Mutating a minibinder against a GIY-YIG nuclease family protein

The target, a GIY-YIG nuclease family protein from Xanthocytophaga flavus (possibly one domain of it): MYYYVYITTNPTKTTLYTGVTNDLARRMAEHRENRGNPGSFTGKYHCYKLLYYETFQNINDAISREKEIKLMKHDQKIALIQNQNPRMGFLWF

The starting binder, 88 residues long: SLEEEAEELHDNFVEALDEFFLERGGDLEETRRKYIELREEADDIFEEMFDEVEESDEDSDEDEFLFFLSKAERFFEKFLKELIEVLQ

The two are predicted to dock like this:
């Protein structure tokens, strides 16, 4: 079983979101579908785009890494992403 | 600000979820799957709250955001109870 720590962005804003999942392809498909929760007040979901991910076999390592990334300032997160994805291109699954 | 309150709520939930999981449930596949499910749902709620604040006229939407925040607290409490049940 693999775990992923990933970073996505809002298409209309440069906000970065960090997440953890066990199925990156499924998670990204949910974001692409602009997954509307029928119980949400607005139904206004942004289509978040994947910029970066790291893969782990141990969930504890993924949790620890995600905490490290969440503590990074915005510019530090950008530098992290650009080290592996210099063009900041959206990654597909 | 309301954005800071939303971030603090999410951070507190994730910290509590991580603490429960690491102390009690790291060895079981079922609890690993439940952790991921709860984490993804918490992230979805947080992202919706943040998008609502950003996209809204701040003066007219404070009551709507407060109502949404209250709903999110009840949602997080429910999920913490579900995690405890899985770890029992």
């Amino acid at each position: 079983m693999y775990y992923y720590v990933y970073i996505t962005t809002n298409p209309t804003k440069t906000t970065l979101y960090t997440g953890v999942t066990n199925d990156l392809a499924r998670r990204m498909a949910e974001h692409r579908e602009n997954r509307g929760n029928p119980g949400s007040f607005t139904g206004k979901y942004h289509c978040y785009k994947l910029l970066y991910y790291e893969t782990f076999q141990n969930i504890n390592d993924a949790i620890s890494r995600e905490k490290e990334i969440k503590l990074m300032k915005h510019d530090q997160k950008i530098a992290l992403i650009q080290n592996q994805n210099p063009r900041m291109g959206f990654l597909w699954f | 600000s309301l954005e800071e309150e939303a971030e603090e709520l999410h951070d507190n939930f994730v910290e509590a979820l991580d603490e429960f999981f690491l102390e009690r449930g790291g060895d079981l596949e079922e609890t690993r799957r439940k952790y991921i499910e709860l984490r993804e749902e918490a992230d979805d709620i947080f992202e919706e709250m943040f998008d609502e604040v950003e996209e809204s006229d701040e003066d007219s939407d404070e009551d709507e955001f407060l109502f949404f925040l209250s709903k999110a607290e009840r949602f997080f409490e429910k999920f913490l109870k579900e995690l405890i049940e899985v770890l029992q």

The site ran from a target helix bearing I59, I63, E66, K67 and K70, across strands containing Y17 and V20, to the R26/R27 helix and a loop spanning S40 to Y48. The binder's second helix lay across it, flanked by the first and third. All structures and binding changes here were computed, not measured.

Round 1. Taken together, E40Q+E47Y+E54S was predicted to bind about as tightly as the starting design, which remained the running best. Q40 kept its hydrogen bonds to target T21 and R27, shedding both a salt bridge to R26 and a like-charge encounter with E30, effects that may have cancelled. Y47 traded packing on target Y48 for a hydrogen bond to the T18 backbone. Position 54 contributed little in either form.

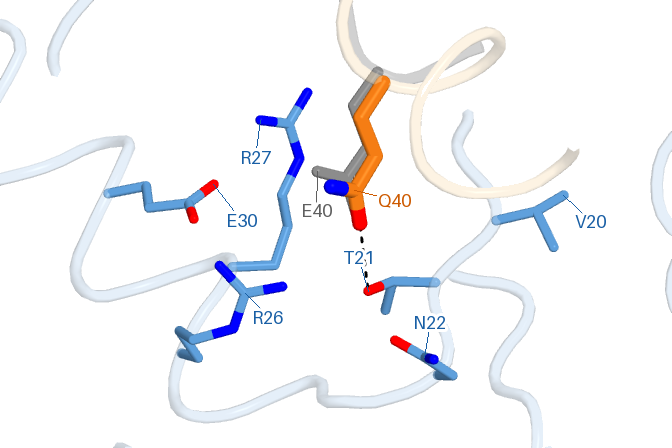
E40Q near target T21, R26, R27 and E30, with the old side chain gray, the new one orange and target residues blue. Throughout, dashed lines are the polar contacts of just the one model drawn; the description keeps to bonds found in a majority of the models.

Round 2. With E47I, predicted engagement was essentially preserved, and the running best stood. Isoleucine rested against target Y17 and Y48 just as glutamate had, suggesting that this spot needed no charge. New salt bridges from binder E15 and E55 to target K67 and K44 brought no clear benefit.

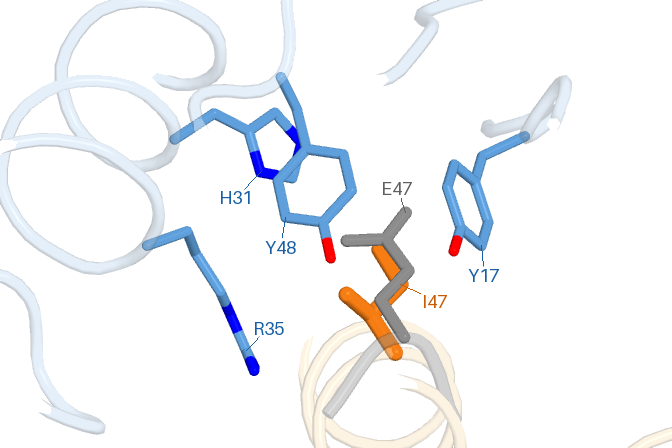
E47I with target Y17, H31 and Y48.

Round 3. The bottom line on R33F+R39S+F67Y was poorer predicted binding. Serine could not replace the salt bridge from R39 to target E66. F33 found target M1, while position 67 stayed off the interface. The binder shifted, and its D11 and D18 lost their salt bridges to target K70 and K67. Removing R39 was a plausible, though not isolated, cause.

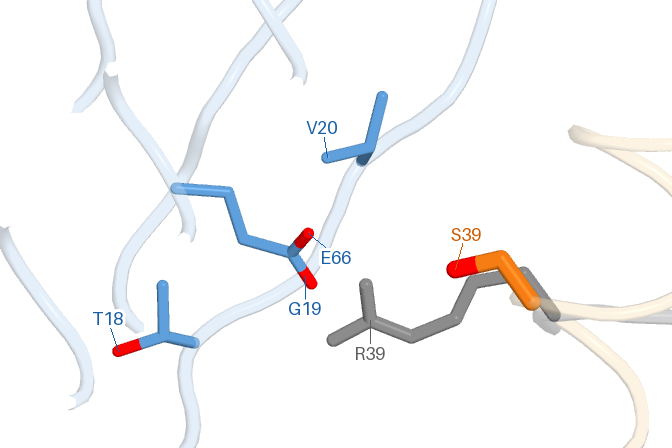
R39S with target T18, V20 and E66.

Round 4. With I36F+R39E+F67K installed, the binder was modelled as far inferior, with no reliable placement on the target. I36 had nestled among target Y3, V20, T21, N22 and I59, where phenylalanine may have been too bulky. E39 would also have put an acid opposite target E66. Either could have been responsible.

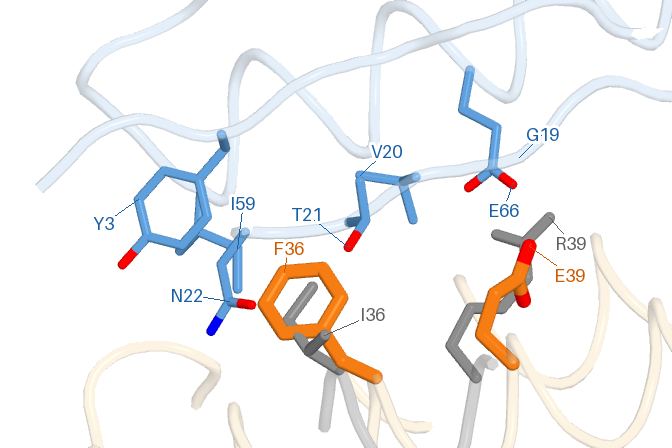
I36F+R39E with target Y3, V20, I59 and E66.

Round 5. D43E+D51A underperformed the running best by a wide margin in the prediction, and no trustworthy complex emerged. D43 had only grazed target T18, G19, V20 and R27, whereas D51 had hydrogen-bonded to target Y17 and Y48. Alanine could not make those bonds, but the pair gave no way to assign blame.

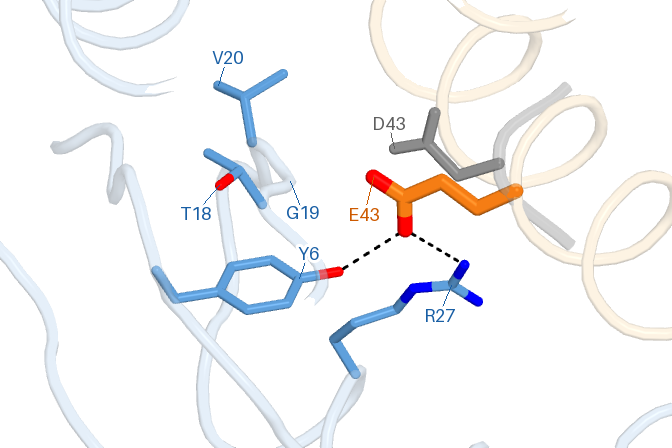
D43E with target Y6, V20 and R27.

Round 6. For E47I+D59E, predicted binding moved in neither direction appreciably, so the starting design stayed. I47 again lay against target Y17 and Y48, and binder position 59 made no lasting contact with either acid.

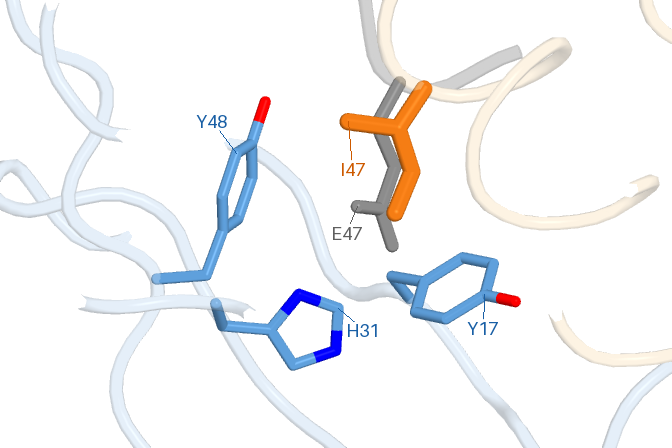
E47I with target Y17, H31 and Y48.

Round 7. Taken alone, E48P was predicted to bind less tightly than the running best. E48 had hydrogen-bonded to target S40, and proline lost touch with the target. Lacking a backbone NH, it may also have bent the second helix. The binder shifted, breaking its D11 salt bridge to target K70 and its D51 hydrogen bond to target Y17.

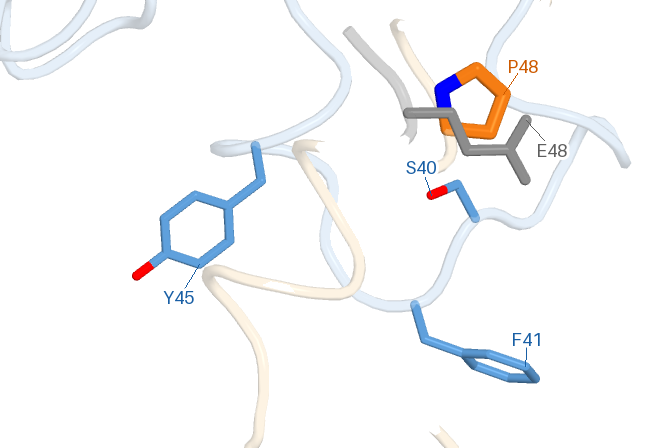
E48P with target S40, F41 and Y45.

Round 8. With R32F+E52Q, modelled engagement was impaired. F32 leaned on target I59 as arginine had, and Q52 reached target Y45. However, binder I36 came away from target Y3 and I59, and D18 lost its salt bridge to target K67. The rigid ring may have disturbed the packing around I36.

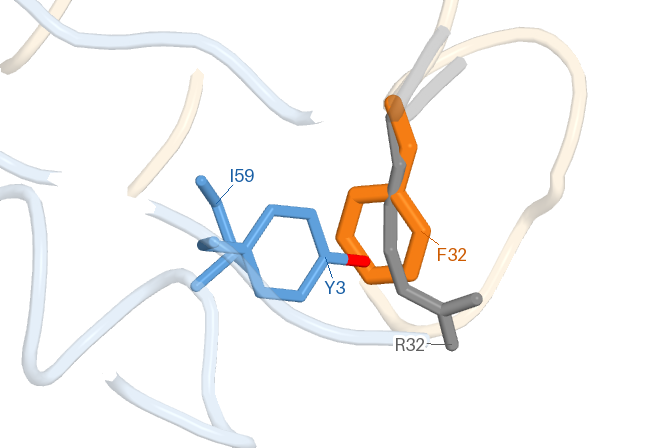
R32F with target Y3 and I59.

Round 9. The verdict on G26S+E47I+D51A was improved predicted binding, making it the running best. S26 brushed target I59 and N60, I47 held on to Y17 and Y48, and binder F50 gained packing on Y17. A51 still touched target H46 but gave up the aspartate's hydrogen bonds, which were evidently dispensable here. Since E47I alone had been neutral, the gain probably involved the other mutations, perhaps by sparing an acid the cost of burial.

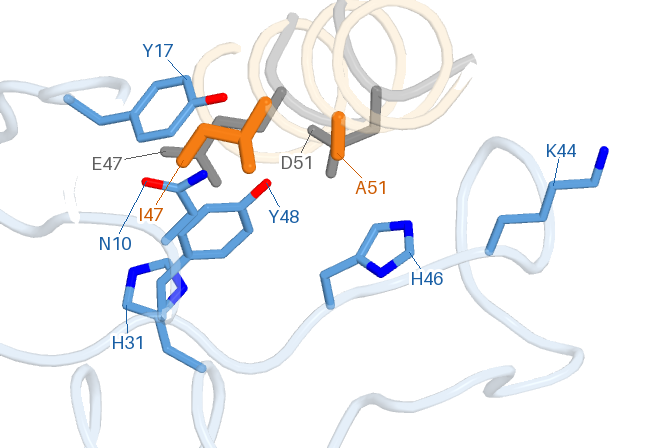
E47I+D51A with target Y17, H46 and Y48.

Round 10. With F21Q+F50I+E55S installed, the binder was predicted to be roughly equivalent, and the round 9 design stayed. Q21 kept target I63 but let go of I59. I50 merely skimmed target Y17, where phenylalanine had packed on both T15 and Y17. S55 hydrogen-bonded to target K44 in place of H46. Neither aromatic ring appeared essential in this combination.

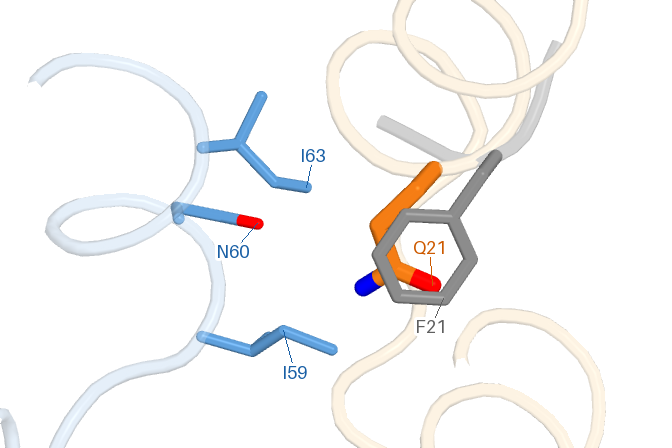
F21Q with target I59, N60 and I63.

Round 11. I36Q+D43H+I47L fell far short of the running best in the modelling, without a credible docked arrangement. Glutamine put a polar amide into the largely hydrophobic seat of I36, and histidine brought a ring close to the target's T18 to V20 strand. Leucine at 47 looked milder, but none was tested separately.

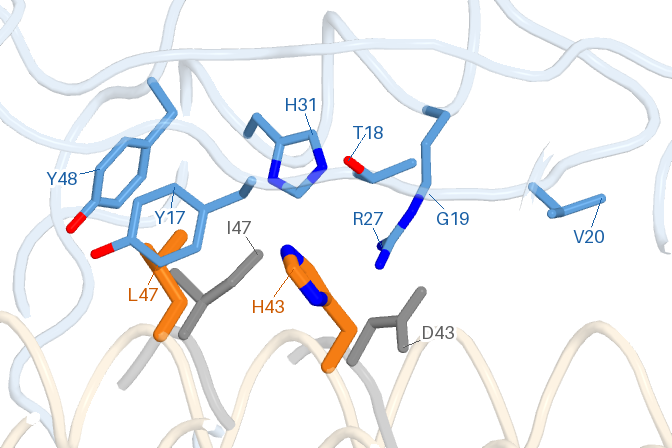
I47L+D43H laid onto the earlier design's pose, with target Y17, V20, R27 and Y48.

Round 12. For S26N+A51I, predicted binding went downward. N26 gained a hydrogen bond to target N60, and I51 packed on target Y48 instead of H46. Meanwhile, binder I45 and E48 lost their hold on target F41. The larger side chain at 51 may have displaced that loop, costing more than the new bond returned.

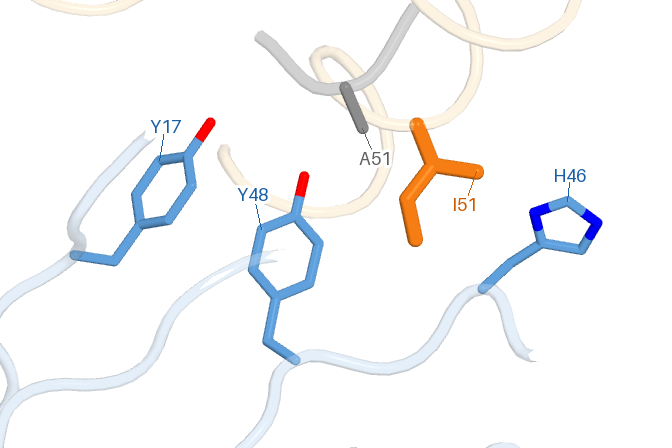
A51I with target Y17, H46 and Y48.

Round 13. As a set, E40R+F68M+A72V was expected to bind far less tightly, and the complex could not be modelled with confidence. Arginine at 40 would have faced target R26 and R27, replacing attraction with repulsion, a harsher change than the glutamine of round 1. The other mutations altered the third helix beside target F41 and could also have contributed.

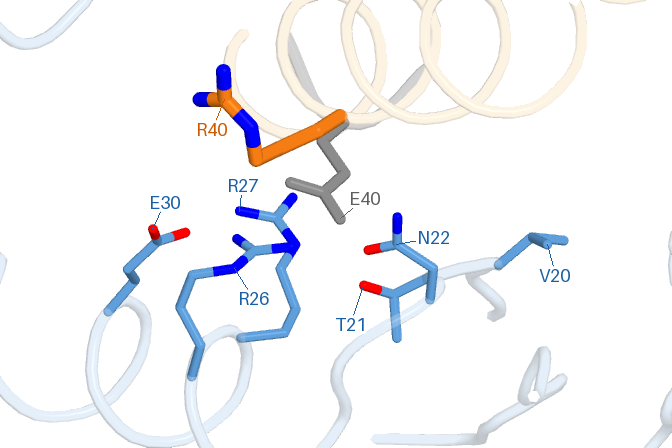
E40R laid onto the earlier design's pose, with target T21, R26, R27 and E30.

Round 14. With D18I, predicted engagement was severely impaired. Isoleucine packed on target I63, E66 and K67 and removed a like-charge pairing with E66, but it sacrificed the salt bridge to K67. Farther off, binder I45 and E48 lost contacts with target F41. The charge pair apparently mattered more than added hydrophobic surface.

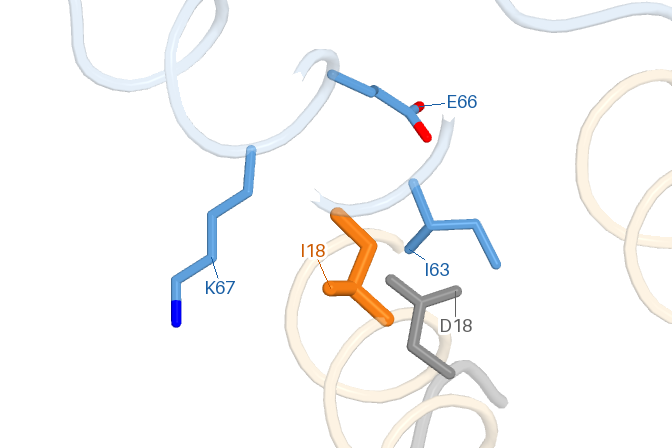
D18I with target I63, E66 and K67.

Round 15. E48K came down to poorer predicted binding. In the running best, E48 packed along the target loop and hydrogen-bonded to the T42 side chain and the F41 and T42 backbone. Lysine, whose ammonium group cannot accept hydrogen bonds, only grazed target G39. Together with the proline result, this suggested that the glutamate anchored the loop.

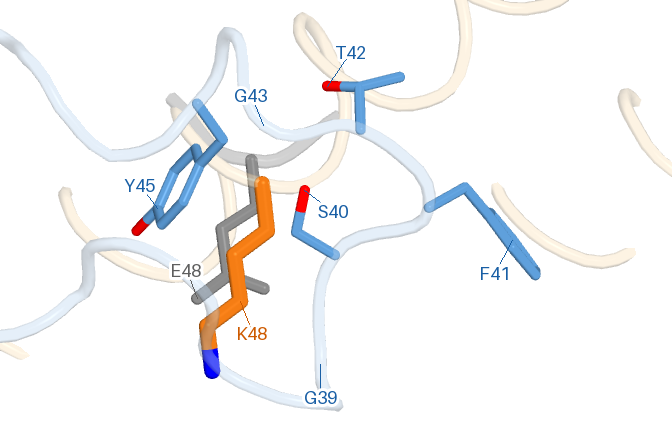
E48K with target G39, S40, F41 and T42.

Round 16. With D43E+F50I installed, the binder was predicted to be superior and became the running best. One methylene longer than aspartate, E43 reached target Y6 and H31 for hydrogen bonds, packed on Y17 and formed a salt bridge with R27. I50 made only light contact, while binder H10 gained a hydrogen bond to target Y17. E43 was the likelier contributor, though not isolated. Both D43E and D51A were now present, so their failure in round 5 apparently depended on the surrounding sequence.

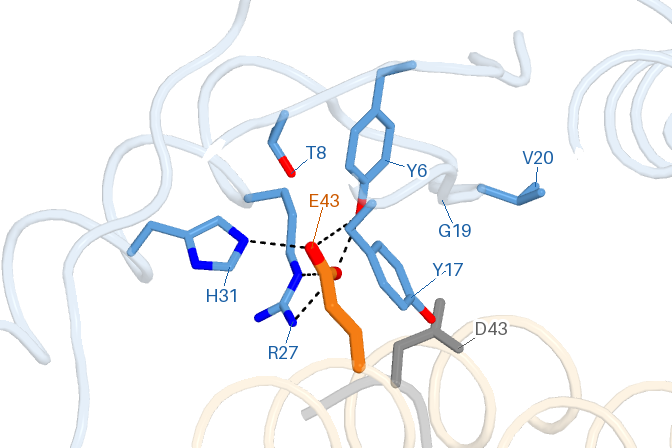
D43E with target Y6, Y17, R27 and H31.

Round 17. E52I outperformed the running best in the prediction and took its place. The glutamate's salt bridge to target K44 gave way to isoleucine packing on T42. Binder E55 also lost its bridge to K44, but E64 formed one, and E48 gained packing on target Y45. A nonpolar side chain probably suited the threonine's methyl group while another acid served the lysine.

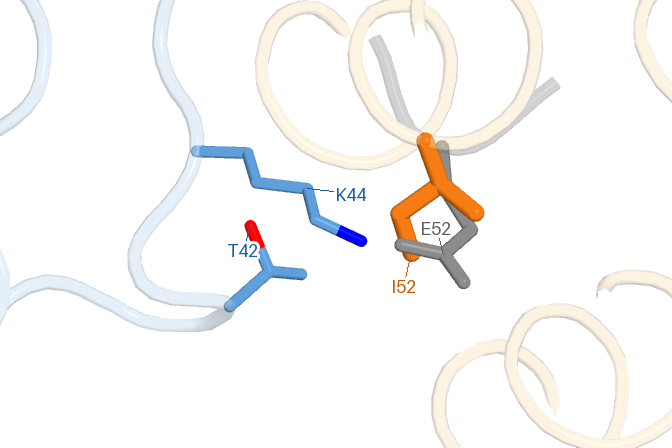
E52I with target T42 and K44.

Round 18. For A42F, predicted binding went sharply downward. Alanine had lightly touched target Y17, and phenylalanine found no lasting partner. Binder D44 and E48 lost contacts with target Y45, as did I45 with F41. The ring may have upset the binder's own helix packing, but the contacts did not establish a cause.

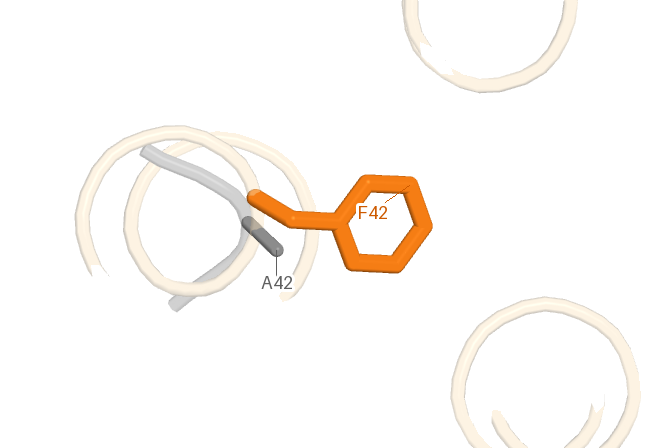
A42F, with no target residue close enough to be drawn.

Round 19. Taken together, I36E+D44H was predicted to bind far less tightly, with no dependable binding mode. Glutamate would have brought a charge into the patch around target V20 and I59. Histidine removed the acid that had formed a salt bridge with target R27 and a hydrogen bond with Y45. Both were plausible liabilities.

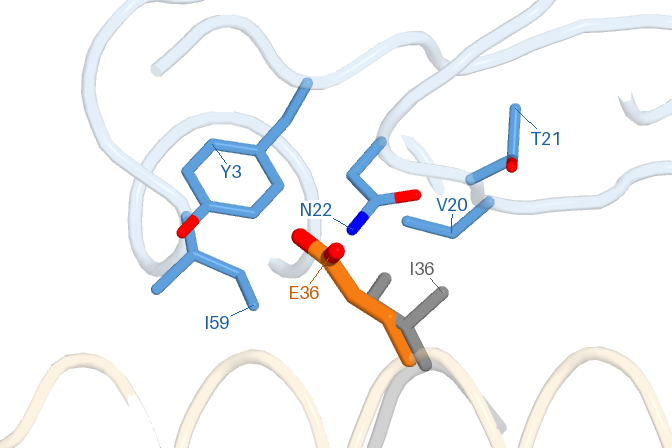
I36E laid onto the earlier design's pose, with target Y3, V20, T21, N22 and I59.

The best design overall came from round 17 and carried G26S+D43E+E47I+F50I+D51A+E52I. It had a confidently modelled interface and was predicted to bind far better than the start.

Its sequence: SLEEEAEELHDNFVEALDEFFLERGSDLEETRRKYIELREEAEDIFIEMIAIVEESDEDSDEDEFLFFLSKAERFFEKFLKELIEVLQ

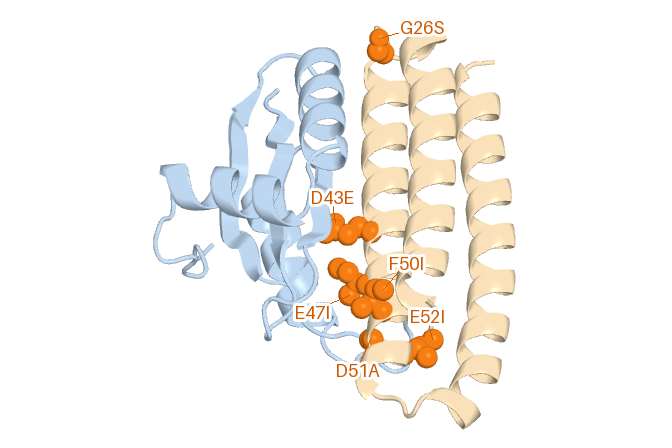
The final complex, with the target pale blue, the binder pale orange and side chains that differ from the start as orange spheres.

For this target, the predictions favored a second helix with well-placed acids: binder E40, E43 and D44 around target R26, R27 and H31, and E48 hydrogen-bonding to the S40 to T42 loop. Along the target's other helix, they favored D18 opposite K67 and, less directly, R39 opposite E66. Single mutations gave the clearest support for keeping D18 and E48.

The favored nonpolar contacts were binder I36 against target V20 and I59, I52 on T42, and a small residue at 51 near H46. Binder I45, F68 and F75 gathered around target F41, and several weaker variants lost contacts there. Position 47 was tolerant, and 21 and 50 seemed not to need rings.

The predictions argued against proline or lysine at binder position 48, isoleucine at 18 and a bulky ring at 42. Every variant that replaced I36 or reversed the charge at 39 or 40 also fared far worse, although always alongside other mutations.